# Fitting a minibinder to a glycolate utilization protein

The site on this glycolate utilization protein poses a mixed chemical problem. Aromatic and aliphatic side chains on its helices lie beside loops containing proline, glycine and polar or charged residues. A binder has to cover the greasy surface while leaving the polar groups with water or a suitable partner.

The target sequence: MITARTAQHVLAVAADRAATVGVPVNIAVLDAGAHLKAFIRMDGAVLGSIDVAMRKARTAVLFETTSEAVWDYCKPGAPAHALELTNGGLAPFAGGIPLKGPNGETLGAVGISGGTVSQDLEIAQAAVEAFDP

The starting design, an 89-residue minibinder: SEYERKKAAFQDIAKRLNAIVDKLQAREAANGGVMSEADYPLILQTVSLLILVDAALKGDNFPRKSDKLKDSKLRKYGAQLKAFEEAAQ

Here is the predicted structure of the unmutated complex.
């Protein structure tokens, strides 16, 4: 189970990378039940991205893969077009990554939103690398 | 090996889920491009499971090698697959 201390560490690493990238973001860490464990809105981060950061992380927990990977199943022409309207709303684009345990179990996820999807992904990847279960 | 046996079982589940998707899409095409009220939730359920099975077969979403091919997942996903196959008839 992801602890509050571990979630705060993931937030801190993400915030440090966001500062290096030069973009303020919203950073969400969810647990394995997709419940919010920790959150920070960096000063200057877009308010509309608060919910997006949480939904990117929620998408990653619910489907046990990156939020970006889900797009291929629900994009126009894909068999599950409109899947993103389920589960209270999904964010099927880059910035959500599962936090995996030593046996590959999904212990939670990080979600980053506030920059371009490329910036959000870089920040999320740095955060995941800091997670050492 | 036990790993290769489990991998083949998950691959079979993915193949059968894709067959359900193909069947429902063929029914849609035969119905003038309209998916029925019964088939619409079923294809969403089938694809939701397919995403999980595909994720278990991939190793690209985490920093460490892991055993995502657990017997508990195999049993759970297999049972869901059988229910979806029955519903797709």
């Amino acid at each position: 189970m992801i602890t509050a201390r571990t979630a705060q560490h993931v937030l801190a690493v993400a915030a440090d990378r966001a500062a290096t990238v030069g973009v303020p973001v919203n950073i969400a860490v969810l647990d394995a039940g997709a419940h919010l464990k920790a959150f920070i809105r960096m000063d200057g981060a877009v308010l509309g991205s608060i919910d997006v950061a949480m939904r990117k992380a929620r998408t990653a927990v619910l489907f046990e893969t990156t939020s970006e990977a889900v797009w291929d199943y629900c994009k126009p022409g894909a068999p599950a077009h409109a899947l993103e309207l389920t589960n209270g709303g999904l964010a099927p684009f880059a910035g959500g990554i599962p936090l995996k345990g030593p046996n590959g179990e999904t212990l939670g996820a990080v979600g980053i939103s506030g920059g371009t999807v490329s910036q959000d992904l870089e920040i999320a990847q740095a955060a995941v690398e800091a997670f050492d279960p | 090996s036990e790993y290769e046996r489990k991998k083949a079982a998950f691959q079979d589940i993915a193949k059968r889920l894709n067959a359900i998707v193909d069947k429902l899409q063929a029914r849609e095409a035969a119905n003038g491009g309209v998916m029925s009220e019964a088939d619409y939730p079923l294809i969403l359920q089938t694809v939701s499971l397919l995403i999980l099975v595909d994720a278990a077969l991939k190793g690209d979403n985490f920093p460490r090698k892991s055993d995502k091919l657990k017997d508990s997942k195999l049993r759970k996903y297999g049972a869901q697959l059988k229910a979806f196959e029955e519903a797709a008839q």

Every structure and outcome here is a computed prediction, not a measurement. Each variant is made from the running best and compared with it, and edited residues always belong to the binder.

## Binder helices 1 and 2

Pro41, in helix 2, has no steady contact with the target. What happens on changing Pro41 to Asp?

Result: The variant ranks higher and becomes the running best. Asp41 makes no steady contact either, but binder Tyr40 now packs on target His81, and binder Asp67 on target Asn103. Removing a proline may let the helix settle differently.

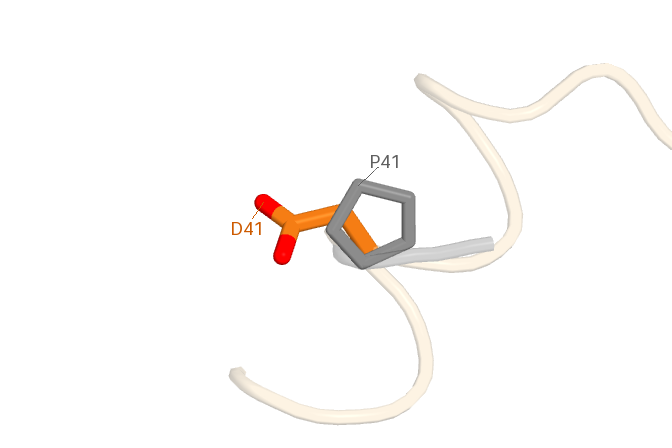
Pro41 to Asp, with the old side chain gray and the new one orange; target residues, blue in the close-ups, are too distant to appear here. Dashes in these pictures mark polar contacts in a single prediction; a bond that most other predictions lack is treated as absent in the text.

Asp22, in helix 1, also lacks a steady target contact. How does Asp22 to Ala fare?

Result: The edit is predicted to be harmless, but with no gain it is not kept. Ala22 likewise stays clear of the target, so the lost charge probably matters little to the interface.

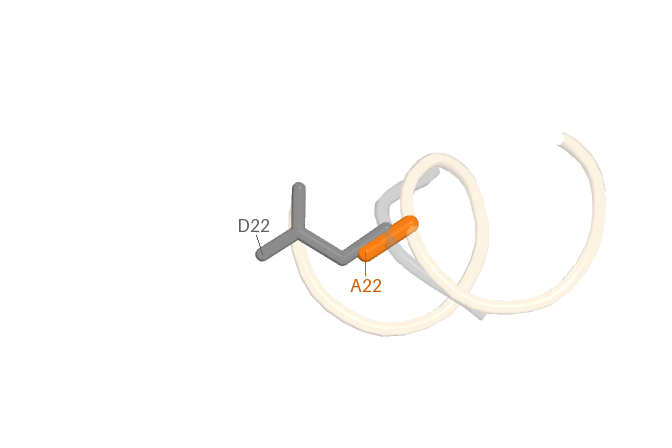
Asp22 to Ala, with no target residue near enough to draw.

In helix 2, Ile43 packs on target Pro79 and Ile51 on target Phe63 and Tyr73, while Asp60 in helix 3 grazes target Lys100. What comes of combining Ile43 to His, Ile51 to Phe and Asp60 to Asn?

Result: This variant ranks far lower, and no reliable bound arrangement emerges. A polar ring at 43 or a bulky one at 51 could disrupt the nonpolar packing, but the edits cannot be judged separately.

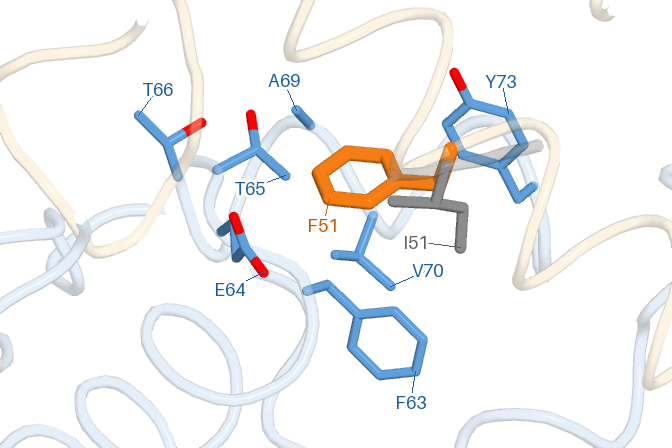
Ile51 to Phe, overlaid on the earlier pose, near target Phe63, Val70 and Tyr73.

Val47, in helix 2, rests against target Tyr73 and Ala80. What is the effect of Val47 to Gln?

Result: The edit is predicted to be harmful. Gln47 packs on target Pro79 and Ala80 but loses Tyr73. A compact hydrocarbon side chain probably fills this nonpolar space better than a flexible amide.

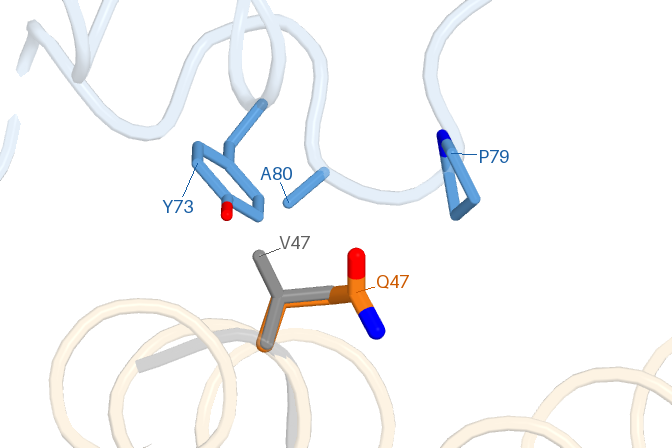
Val47 to Gln beside target Tyr73, Pro79 and Ala80.

## Around target Lys100, Tyr73 and His81

Lys70, in helix 4, only brushes target Asn103 and Glu105. Does Lys70 to Thr change anything?

Result: The ranking hardly moves, and the running best stands. Thr70 has no steady contact, and binder Asp67 no longer packs on target Asn103. Neither that packing nor the lysine's charge seems to contribute much.

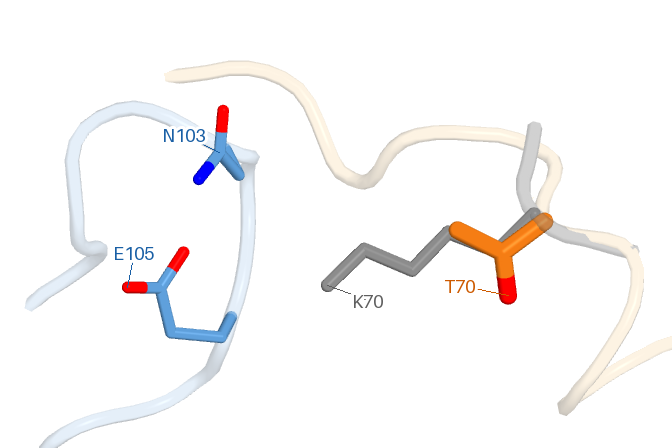
Lys70 to Thr near target Asn103 and Glu105.

Phe62, in helix 3, touches target Lys100 in the starting design but has no steady contact in the running best. What follows from Phe62 to Tyr?

Result: The variant ranks about level and is not kept. Tyr62 packs on target Lys100 and Gly104, so an added contact need not improve a design.

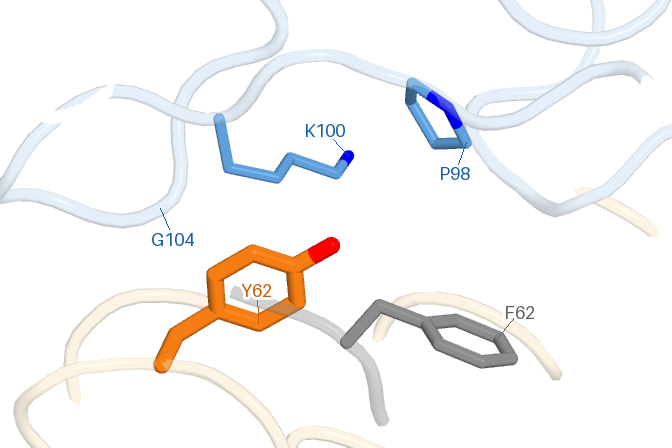
Phe62 to Tyr near target Pro98, Lys100 and Gly104, with the old binder overlaid on the new pose.

Leu50, in helix 2, packs on target Tyr73. How does the design respond to Leu50 to Gly?

Result: It ranks lower. Gly50 makes no steady contact, which removes some nonpolar cover from the target's ring. Glycine also tends to loosen helices, and either effect could be responsible.

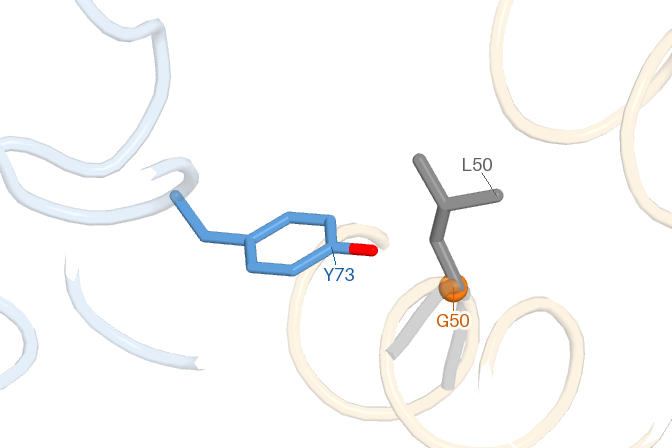
Leu50 to Gly beside target Tyr73.

Tyr40, in helix 2, packs on target His81 and Ala82 and hydrogen-bonds to the Ala82 backbone. What does Tyr40 to Phe do?

Result: Removing the hydroxyl is predicted to be harmless, and the running best is unchanged. Phe40 keeps only the packing on Ala82. The hydrogen bond may be worth little because water can replace it.

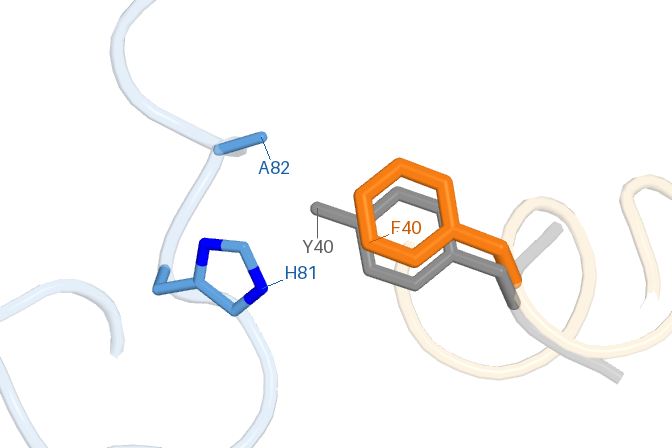
Tyr40 to Phe beside target His81 and Ala82.

## The target loop around Asn103

Lys65 sits in the binder loop between helices 3 and 4, without a steady target contact. Where does Lys65 to Met rank?

Result: Far higher, making this variant the running best. Met65 itself only skims target Asn103 and Gly104, but the pose shifts. Binder Ser66 now packs on Asn103 and forms a backbone-to-backbone hydrogen bond with it, binder Leu69 packs on Gly104, and binder Asp67 leaves Asn103. The benefit seems indirect, with an uncharged side chain perhaps letting the two loops settle together.

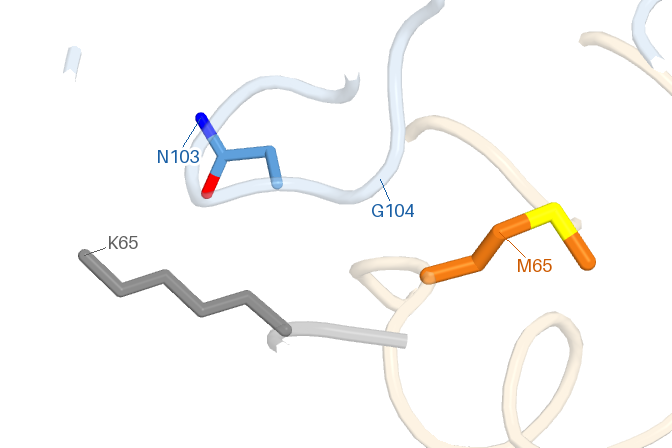
Lys65 to Met near target Asn103 and Gly104, with the old binder overlaid on the new pose.

Arg64, in helix 3, forms a salt bridge with target Asp132 in the starting design, but now just grazes target Pro102, Asn103 and Gly104. What about Arg64 to Ser?

Result: The edit is predicted to be harmless and is not carried forward. Ser64 grazes the same residues, suggesting that this pose depends little on the long, charged side chain.

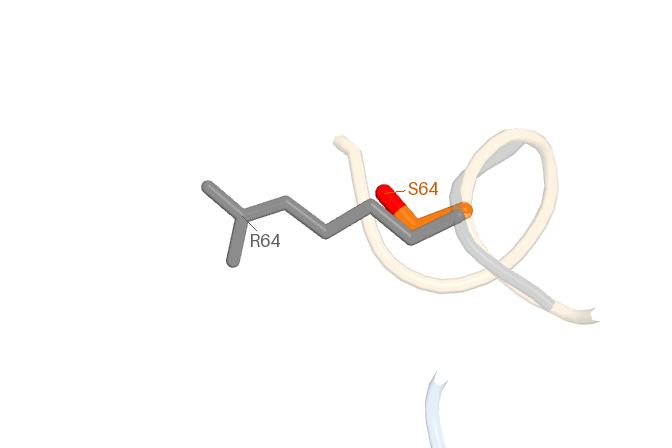
Arg64 to Ser, with no target residue close enough to show.

Val21 in helix 1 packs on target Pro79, Asn61 in helix 3 lightly touches target Lys100, and Ser66 packs and hydrogen-bonds with target Asn103. What happens with Val21 to His, Asn61 to Tyr and Ser66 to Leu together?

Result: The combination is predicted to be very harmful, leaving the binder without a dependable placement. All three side chains grow, so crowding is plausible, though no single edit can be blamed.

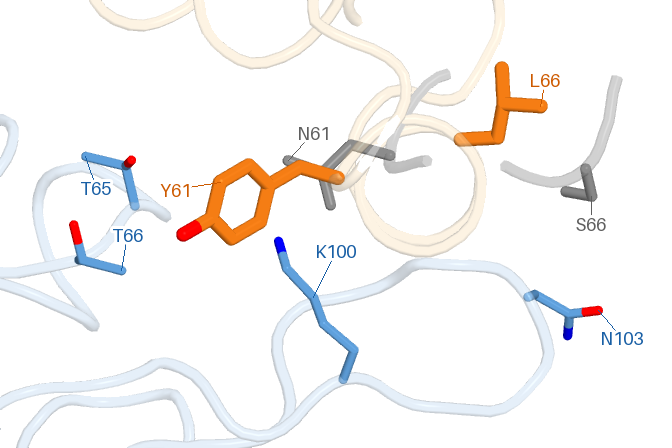
Asn61 to Tyr and Ser66 to Leu, overlaid on the earlier pose, near target Thr65, Thr66, Lys100 and Asn103.

Lys68, in helix 4, has no steady partner on the target. How does Lys68 to Ser compare?

Result: It ranks about the same, so the running best stays. Ser68 finds no partner either, which probably explains the tolerance.

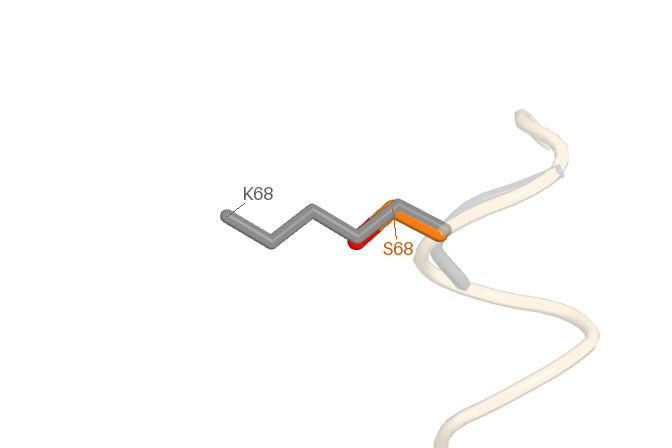
Lys68 to Ser, with no target residue within drawing range.

## Binder helix 2 and its neighbors

In helix 2, Leu44 packs on target Ala80 and Leu83, and Asp54 packs on and hydrogen-bonds to target Tyr73. Leu69 in helix 4 lies against target Gly104 and Glu105. What is the outcome of Leu44 to Tyr, Asp54 to Ser and Leu69 to Ala?

Result: The variant ranks far lower. Tyr44 keeps the leucine's contacts, reaches target Thr86 and hydrogen-bonds to the backbone of target His81. Ser54 retains the hydrogen bond but not the packing, and Ala69 loses steady contact. The lost packing may outweigh the additions, or the tyrosine may itself fit poorly.

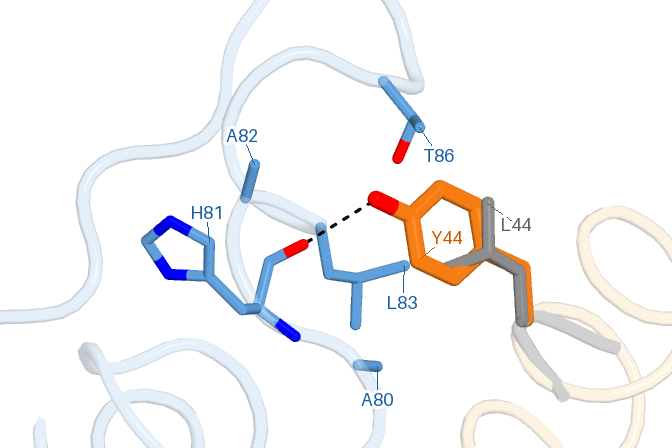
Leu44 to Tyr among target Ala80, His81, Leu83 and Thr86.

In helix 2, Ile51 packs on target Phe63, Val70 and Tyr73, and Leu52 on target Phe63 and Glu64. Lys58, in a loop, brushes target Ala69. What do Ile51 to Lys, Leu52 to Tyr and Lys58 to Glu bring?

Result: Together they are predicted to be very harmful, and the model cannot place the binder with confidence. Burying a charge at 51 among nonpolar groups is a likely cost, although the other edits may contribute.

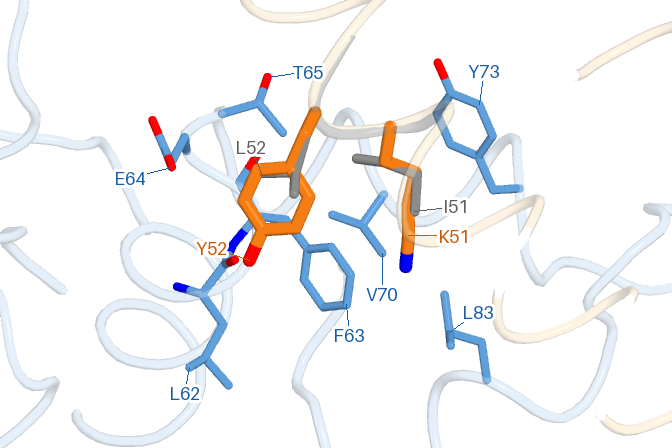
Ile51 to Lys and Leu52 to Tyr, overlaid on the earlier pose, near target Phe63, Glu64, Val70 and Tyr73.

Tyr40 now only grazes target His81 and Ala82, while Asp60 and Lys68 have no steady contacts. How do Tyr40 to His, Asp60 to Thr and Lys68 to Ser fare together?

Result: The set is predicted to be helpful, and all three edits join the running best. His40 grazes target His81, and Thr60 and Ser68 make no steady contact, so the contacts do not explain the gain. Lys68 to Ser alone makes no difference, which points to the other edits or to the combination.

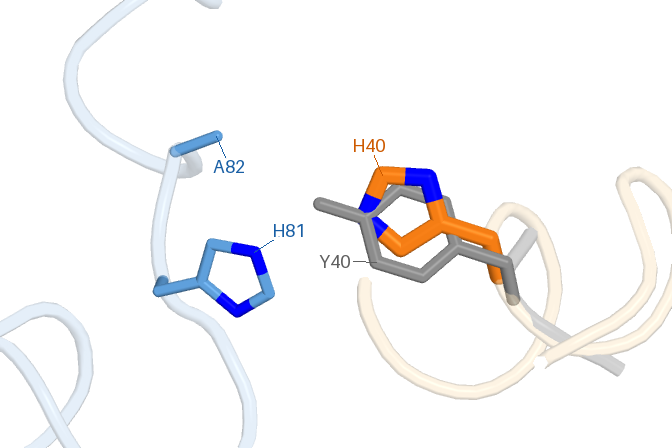
Tyr40 to His beside target His81 and Ala82.

Ser48, in helix 2, lightly touches target Phe63 and Leu83. What does Ser48 to Leu do between these nonpolar residues?

Result: The variant ranks far lower. Leu48 packs on both, but binder Leu44 loses its contact with Leu83. The chemistry matches, yet the space is probably too tight for leucine to enter without displacing a neighbor.

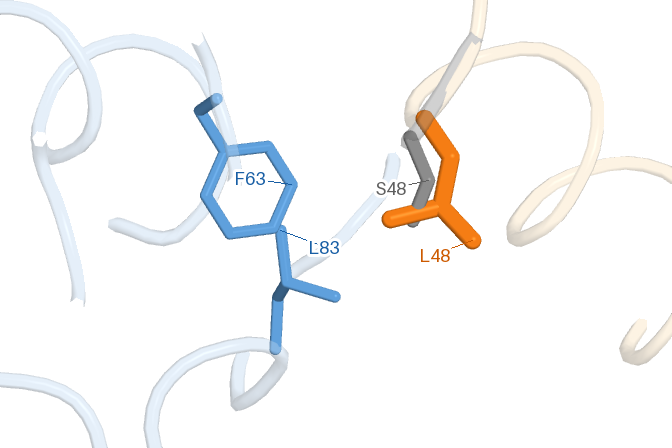
Ser48 to Leu beside target Phe63 and Leu83.

Val21 packs on target Pro79, Leu44 packs on target Ala80 and Leu83, and Ser48 skims target Phe63 and Leu83. Where do Val21 to Ile, Leu44 to Val and Ser48 to Ala leave the design?

Result: It ranks lower. Ile21 still packs on Pro79, but Val44 only grazes Leu83 and Ala48 only grazes Phe63. The shorter reach at 44 is a plausible cause, though it is not tested alone.

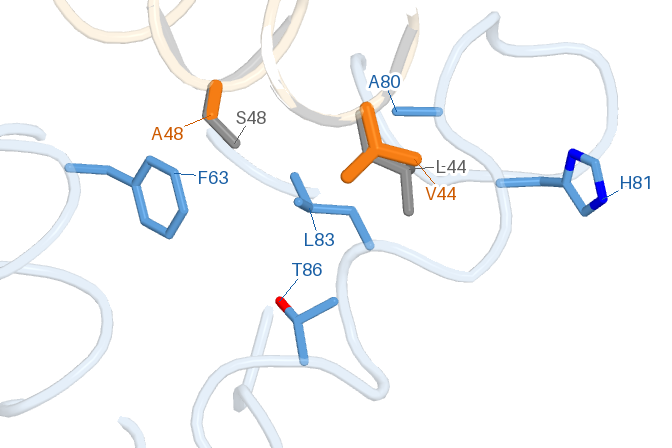
Leu44 to Val and Ser48 to Ala near target Phe63, Ala80 and Leu83.

Leu44 lies on target Ala80 and Leu83, Asp54 packs and hydrogen-bonds with target Tyr73, and Leu69 covers target Gly104 and Glu105. What follows from Leu44 to Val, Asp54 to Ala and Leu69 to Phe?

Result: These edits are predicted to be very harmful as a group. Val44 and Ala54 merely brush Leu83 and Tyr73, respectively, and Phe69 keeps only Glu105. Binder Arg64 gains packing on Gly104 and a hydrogen bond to the backbone of target Gly101, but binder Ser66 loses its backbone bond to target Asn103. Losses across the interface probably add up.

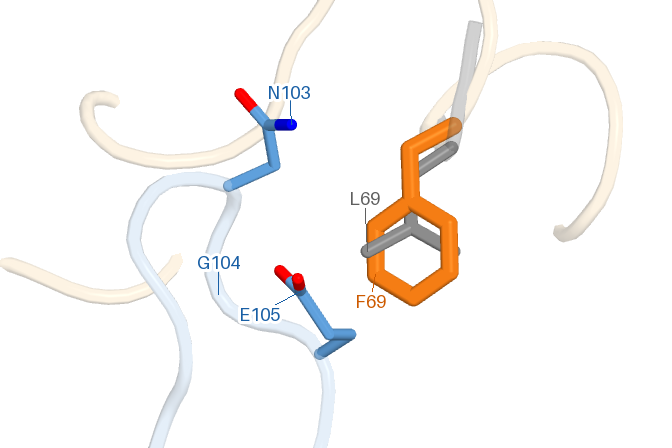
Leu69 to Phe beside target Asn103, Gly104 and Glu105.

Gln25 in helix 1 grazes target Pro79, Leu44 packs on target Ala80 and Leu83, and Val47 packs on target Tyr73, Pro79 and Ala80. How do Gln25 to Asn, Leu44 to Phe and Val47 to Ala rank?

Result: The variant comes out lower. Phe44 adds packing on target Ala82 and Thr86, but Ala47 holds only Ala80, Asn25 has no steady contact, and binder Ile43 leaves Pro79. The larger ring may fail to make up for the thinner cover over Tyr73 and Pro79.

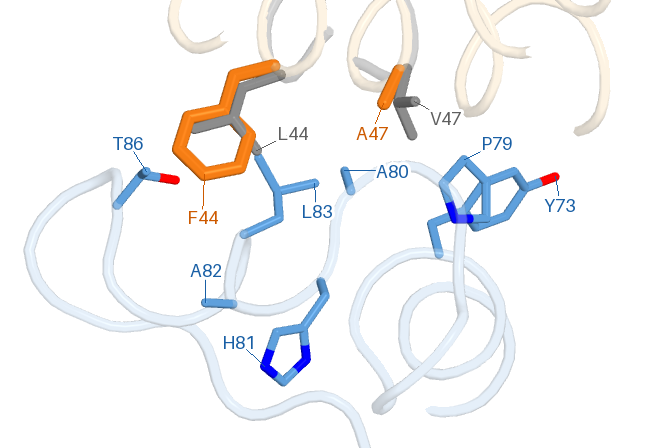
Leu44 to Phe and Val47 to Ala near target Tyr73, Pro79, Ala80, Leu83 and Thr86.

## The whole interface

The best design overall carries Tyr40 to His, Pro41 to Asp, Asp60 to Thr, Lys65 to Met and Lys68 to Ser. It ranks far higher than the start, and its interface is predicted with confidence.

Its sequence: SEYERKKAAFQDIAKRLNAIVDKLQAREAANGGVMSEADHDLILQTVSLLILVDAALKGTNFPRMSDSLKDSKLRKYGAQLKAFEEAAQ

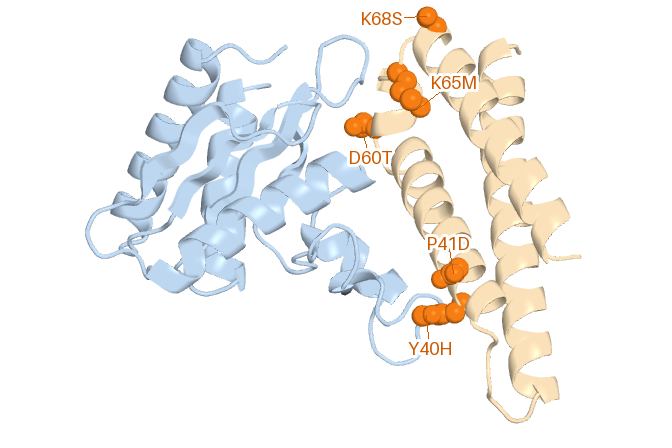
The final complex, with the target pale blue, the binder pale orange and the side chains that differ from the start as orange spheres.

The predictions favor a helix that lays aliphatic side chains over the target's nonpolar patch. Binder Val47, Leu50 and Ile51 surround target Tyr73, with binder Asp54 supplying a hydrogen bond. Binder Ile51 and Leu52 cover target Phe63, binder Leu44 covers target Ala80 and Leu83, and binder Val21 and Ile43 meet target Pro79. Single edits support valine at 47, leucine at 50 and a small residue at 48; the other preferences here rest on combined edits.

At the target's polar loop, the models favor methionine over lysine at binder position 65, with binder Ser66 bonded backbone to backbone with target Asn103 and binder Leu69 on target Gly104 and Glu105. Salt bridges join binder Lys73 to target Glu64 and binder Arg64 to target Asp132, although the first is untested and the arginine appears replaceable in an earlier design.

The predicted gains all come from positions with little or no direct contact, so those are worth exploring. The changes to avoid, on these predictions, are putting polar or charged groups into the nonpolar patch, trimming the side chains around target Tyr73, and adding bulk that wins contacts at a neighbor's expense.